Mutating a nanobody against a Roadblock/LAMTOR2 domain protein

The target was a Roadblock/LAMTOR2 domain-containing protein from unclassified Gemmatimonadota.

Target sequence: MFAGLEGANEGLLLIDGAGRVLGGALKDGAGTDVTDAVAAYLAGVSQEAARTVKLLGLGAWNGLSAEGQRGNVHLAHPTPEALLLVVRERGMPLGRLTILAQRATIMARRWLERQ

Starting nanobody, numbered sequentially along the chain: EVQLVESGGGLVQPGGSLRLSCAASGRPIFFYNMAWFRQAPGQEREFVAGITWIEDKTLYADSVRGRFTNSRDNSKNTLYLQMNSLRAEDTAVYYCAASSSFSLRGLRDPDNYDYWGQGTLVTVSS

Co-folded model of the target and the binder:
Amino acid sequence: MFAGLEGANEGLLLIDGAGRVLGGALKDGAGTDVTDAVAAYLAGVSQEAARTVKLLGLGAWNGLSAEGQRGNVHLAHPTPEALLLVVRERGMPLGRLTILAQRATIMARRWLERQ
Amino acid sequence: EVQLVESGGGLVQPGGSLRLSCAASGRPIFFYNMAWFRQAPGQEREFVAGITWIEDKTLYADSVRGRFTNSRDNSKNTLYLQMNSLRAEDTAVYYCAASSSFSLRGLRDPDNYDYWGQGTLVTVSS
Repeated sequence: MFAGLEGANEGLLLIDGAGRVLGGALKDGAGTDVTDAVAAYLAGVSQEAARTVKLLGLGAWNGLSAEGQRGNVHLAHPTPEALLLVVRERGMPLGRLTILAQRATIMARRWLERQ
Repeated sequence: EVQLVESGGGLVQPGGSLRLSCAASGRPIFFYNMAWFRQAPGQEREFVAGITWIEDKTLYADSVRGRFTNSRDNSKNTLYLQMNSLRAEDTAVYYCAASSSFSLRGLRDPDNYDYWGQGTLVTVSS
């Protein structure tokens, strides 16, 4: 039974180095606000990505994507401490999501620098 | 959260131009679907122009297409409405609105917008 998938969201989340939500919101498939829960996990995801690319000798990480059955996400860091997650449900290929996220990352960096 | 303040309204002759500004504070505006609505006395709020989060895709009511241009300057955290070839029927209070939803559906529906400015009056009169 596929009862909870209506209301799954496209979204954007920006957090600072302290984990504080600076903008955006995310909802799950049932419409429940999961923003704080997702924000709490993003620093750990970022750290593991950084460890992996360092171990492989690939330099600093620039982004991480995950493909889900119903949508895709891209995680980037507009500044060394801030994280940006972009979520698109179905209909947007991962390559286009990455381009969108690159634009959002530049906008977020510029905004953070003016703070 | 996000606070919106419109400016730039005034009295203008038919055929004239005005540029409305919507200054935002609190949050970066590129996170929001945003729109301009207008309300003439005795009428419901009417969609004028919208702009999508990040991609800045714009859409317009048929009555203003080709005359109005909606744009966003992220460096100034400000949404603009350039109104050209103004007509008497454009007379209204113009409102800036932002939606906390990232959905691209229903951008024309005022019920989908959570944050509203106080409005700026545009009067087009001979």

All the structures and outcomes here were predicted by computer, and none was measured.

Candidate 1. P28→I, in the binder's CDR1, was predicted to make no real difference to binding. Neither version could be placed reliably on the target, so the tie said little about this position. The starting design remained the template, the best design so far.

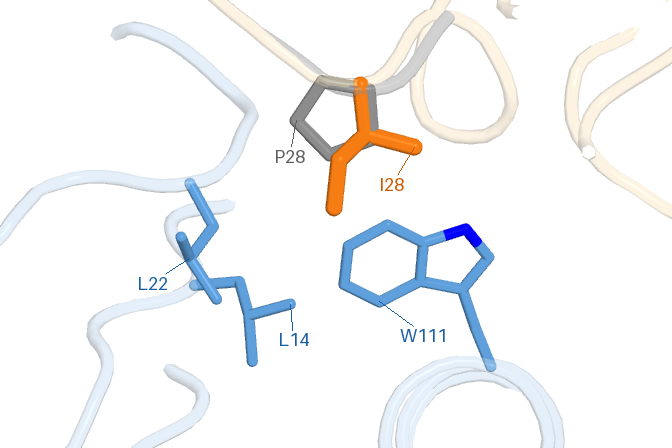
P28→I near target L14, L22 and W111, with the old binder overlaid on the new pose, the old side chain gray, the new one orange and target residues blue. Each close-up shows one of several predicted models, with close polar atoms joined by dashes; the text follows the consensus of the predictions, so the two can differ.

Candidate 2. Following F31→Q, also in CDR1, the binder was predicted to bind less tightly. With both poses uncertain, no contacts could explain why, and the mutation was dropped.

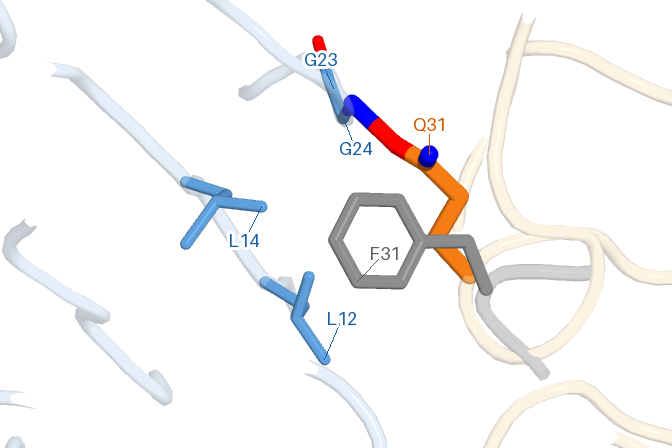
F31→Q beside target L12, L14, G23 and G24.

Candidate 3. For W53→Q, in CDR2, the computed verdict was an improved binder. A credible pose now emerged, with Q53 just grazing target G11, L12 and R88. Such light contact suggested that removing the bulky tryptophan mattered more than anything glutamine added. This became the template.

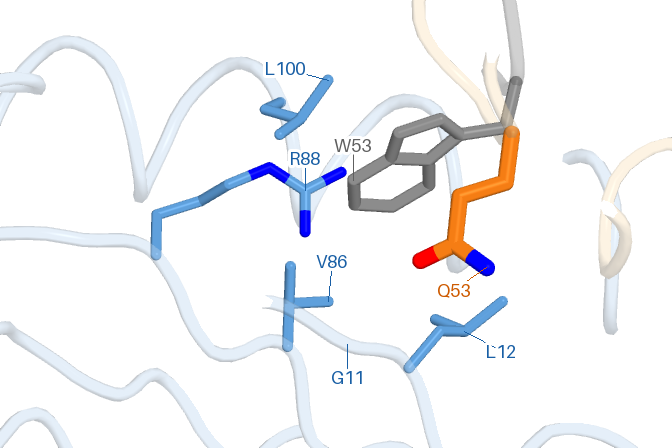
W53→Q among target G11, L12, V86, R88 and L100.

Candidate 4. Here is what F30→L did in CDR1: it lowered predicted affinity. Phenylalanine had rested against target L12, M107 and A108, whereas leucine kept only M107. The broad ring seemed necessary to span this hydrophobic patch between strand and helix, so F30 stayed.

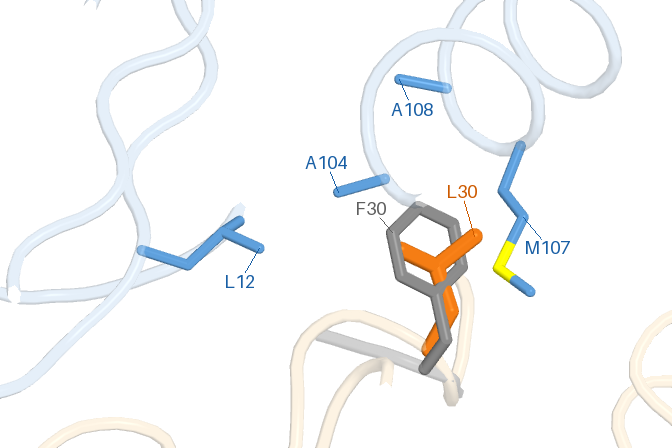
F30→L with target L12, A104, M107 and A108.

Candidate 5. Next came S103→G, in CDR3, which appeared in the model to leave binding unaffected. Serine had only brushed target G7, and glycine made a backbone hydrogen bond to target E10 instead. The exchange brought no clear benefit and was not kept.

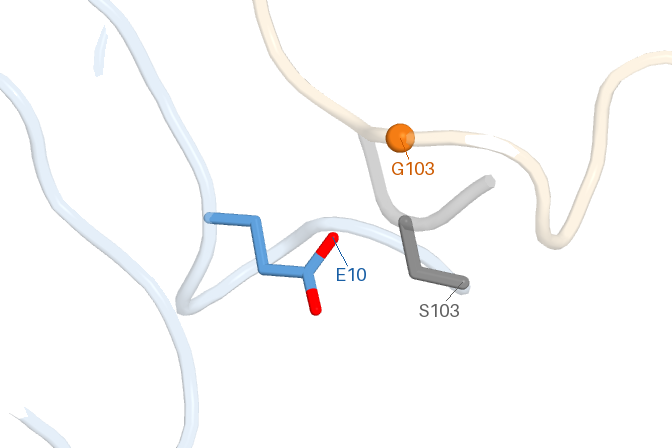
S103→G near target E10, with the old binder overlaid on the new pose.

Candidate 6. The predicted outcome of P28→A for engagement of the target was a loss. In the current template, proline lay against W111 on a target helix, and with alanine the pose became uncertain. Proline's ring may have both supplied a contact and held CDR1 in shape, so it stayed.

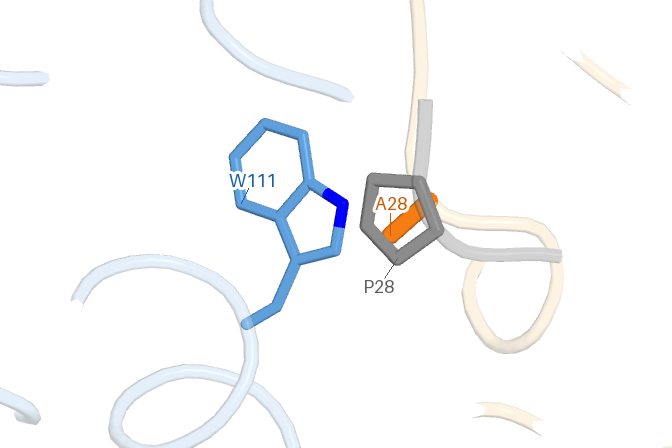
P28→A beside target W111.

Candidate 7. S101→Y, in CDR3, was predicted to improve binding by a large margin. Serine had scarcely reached K27 on a target loop. Tyrosine packed against target A25, K27 and D33 and hydrogen-bonded to D33, so its broad ring and polar tip both appeared useful. Elsewhere, binder Q53 gained a hydrogen bond to the backbone of target L12, while F30 and F31 shifted their contacts. This became the template.

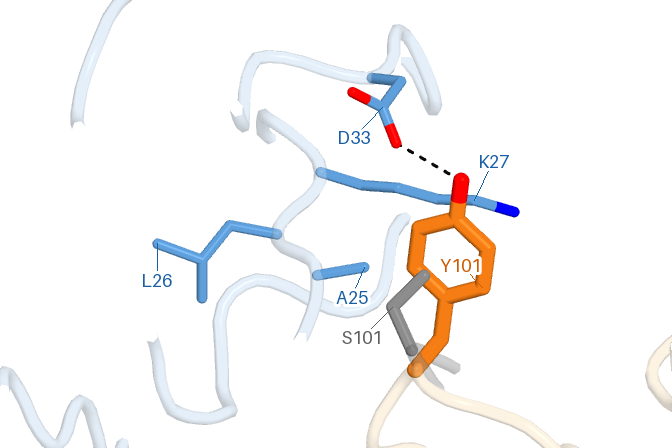
S101→Y with target A25, L26, K27 and D33.

Candidate 8. Following F31→S, the binder was predicted to bind far more tightly. Phenylalanine had contacted target L12 and A108, while serine sat against L12 and G23. The neighboring binder residue, F30, picked up L12 and A108 in place of A104, suggesting that a small side chain at 31 gave it room to settle. Framework N74 also gained a backbone hydrogen bond with target R114, although binder E55 lost a salt bridge to target R88. This became the template, now carrying W53→Q + S101→Y + F31→S.

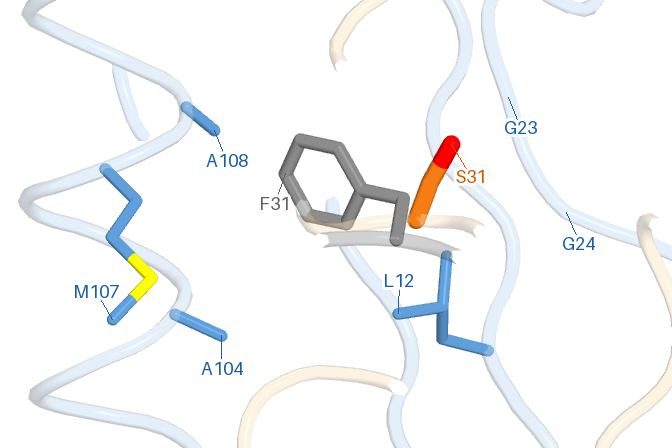
F31→S among target L12, G23, G24, A104, M107 and A108.

Candidate 9. For S31→M, the computed verdict was an impaired binder. Methionine kept serine's contacts with target L12 and G23 and added L13 and L14. However, binder F30 lost target L12, I54 lost V86, and S100 lost G24. A larger residue here seemed to displace other parts of the interface, in keeping with the results for phenylalanine and glutamine. Serine stayed.

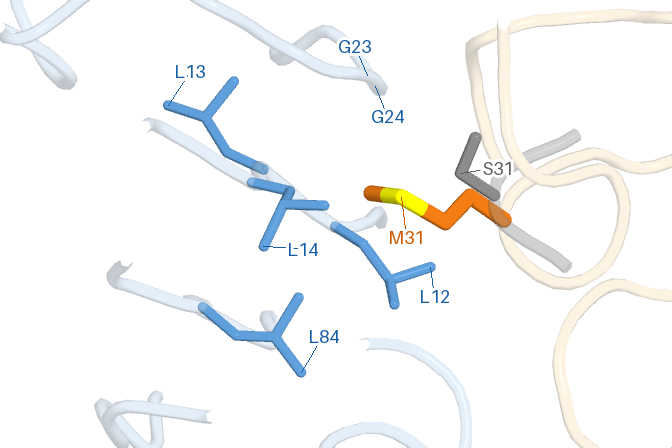
S31→M with target L12, L13, L14, G23, G24 and L84.

Candidate 10. Here is what I54→L did in CDR2: it left predicted affinity about the same. Both isomers packed against target L12, V86, L100 and A104, so this hydrophobic site apparently accepted either shape. A backbone hydrogen bond to target R103 disappeared, as did the salt bridge from binder R105 to target E6, with no clear net cost. The template kept isoleucine.

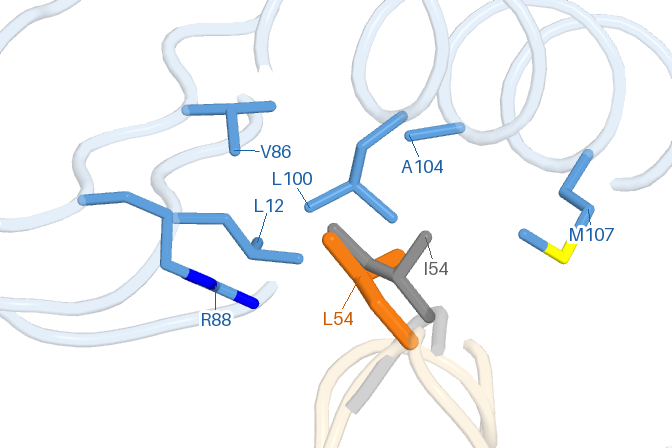
I54→L among target L12, V86, R88, L100, A104 and M107.

Candidate 11. Next came P28→K, which appeared in the model to impair binding severely. Proline had packed on target W111, and with lysine no dependable pose remained. A flexible, charged side chain was presumably a poor substitute for that rigid, nonpolar ring, and it was discarded.

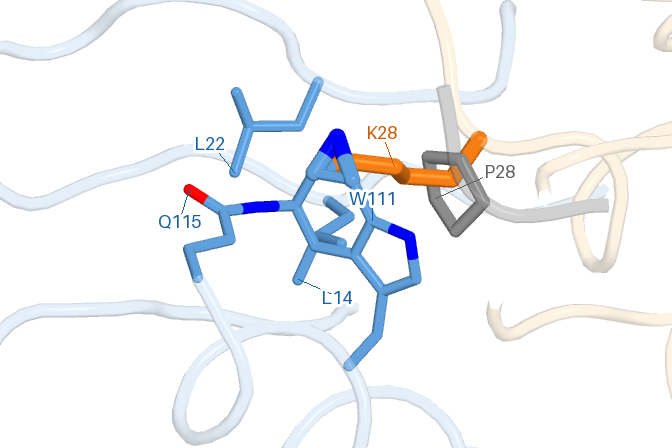
P28→K near target L14, L22, W111 and Q115.

Candidate 12. The predicted outcome of S99→T, in CDR3, was essentially no change. Neither residue made steady contact with the target. Binder Q53 picked up target G11 and binder S100 packed on target A25, but without a clear gain, so the template stood.

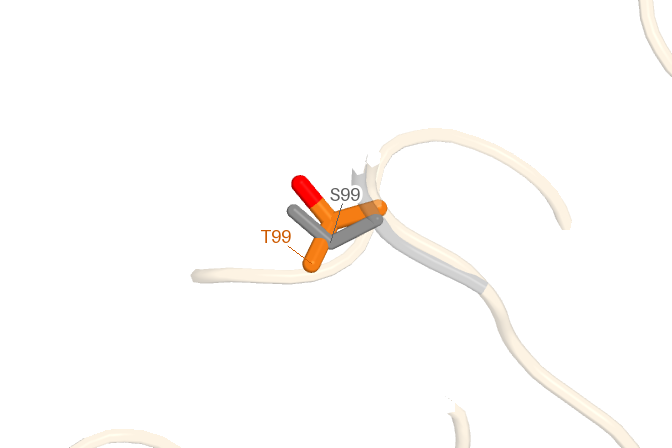
S99→T, with no target residue near enough to be drawn.

Candidate 13. E55→N, in CDR2, was predicted to impair binding. Glutamate had packed against target L100, which the shorter asparagine no longer held. The binder's contacts from N74 to target R114 and from S100 to target G24 also went. Since E55 had no salt bridge in this template, its reach may have mattered as much as its charge. It was retained.

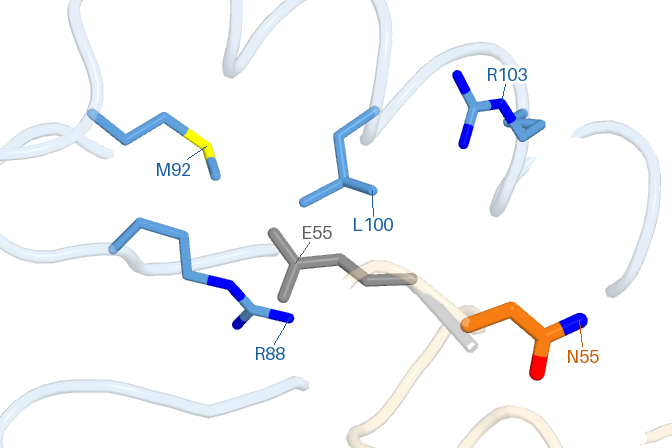
E55→N with target R88, M92, L100 and R103.

Candidate 14. Following P28→L, the binder was predicted to bind far less tightly. Leucine kept proline's contact with target W111, added A108, and made a backbone hydrogen bond with L22. But binder R27 lost its own hydrogen bond to that L22, and S31 and Q53 both lost target L12. Taken with alanine and lysine, this suggested that the loop shape set by proline mattered more than extra hydrophobic contact. The earlier isoleucine tie, lacking a reliable pose, had not really tested this. Proline stayed.

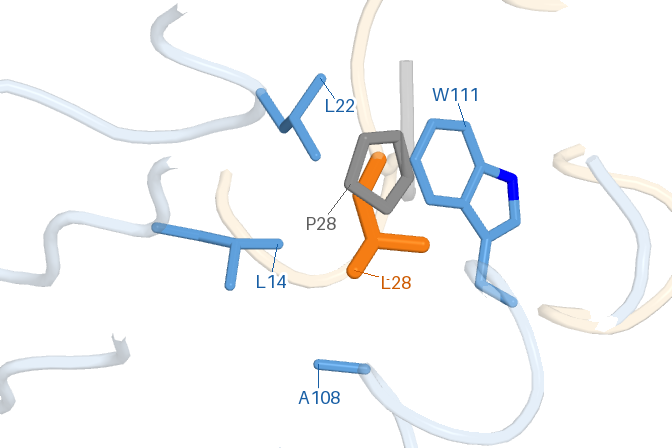
P28→L beside target L14, L22, A108 and W111.

Candidate 15. For Y101→R, the computed verdict was an impaired binder. Arginine kept contact with target K27 but lost tyrosine's packing on A25 and D33 and its hydrogen bond to D33. It also brought a positive charge close to K27, which was likely repulsive. Binder S100 lost its backbone hydrogen bond with target A25 as well, and tyrosine stayed.

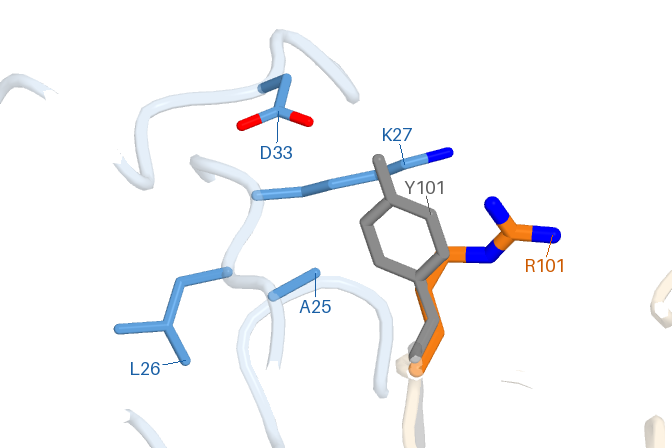
Y101→R with target A25, L26, K27 and D33.

The best design overall was candidate 8, carrying F31→S + W53→Q + S101→Y. It had a confidently modeled interface and was predicted to bind far better than the starting nanobody.

Final sequence: EVQLVESGGGLVQPGGSLRLSCAASGRPIFSYNMAWFRQAPGQEREFVAGITQIEDKTLYADSVRGRFTNSRDNSKNTLYLQMNSLRAEDTAVYYCAASSYFSLRGLRDPDNYDYWGQGTLVTVSS

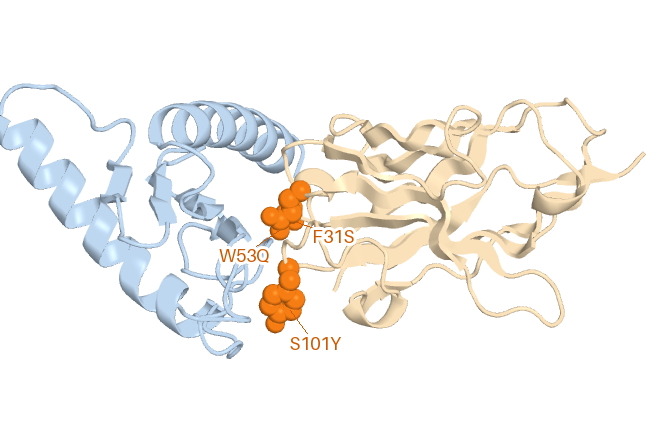
The final complex, with the target pale blue, the binder pale orange and the side chains that differ from the start as orange spheres.

So what did this target want? The predictions favored hydrophobic cover around target L12 and the nearby helix. That came from an aromatic ring at binder position 30, reaching M107 and A108, and from isoleucine or leucine at 54, reaching V86, L100 and A104. They favored proline at 28 against target W111, a small serine at 31, glutamine over tryptophan at 53, and glutamate at 55 against target L100. In CDR3, they favored tyrosine at 101, lying along target A25 and K27 and hydrogen-bonding to D33, while 99 and 103 tolerated the small changes tried. Binder R27, N74, S100, F102 and R105 also made contacts but were never varied.

The predictions argued against replacing the binder's P28, shrinking F30, shortening E55, adding bulk at 31, or putting a positive charge at 101 beside target K27. At 28 and 31, a side chain that touched more of the target still fared worse when other binder residues lost their hold.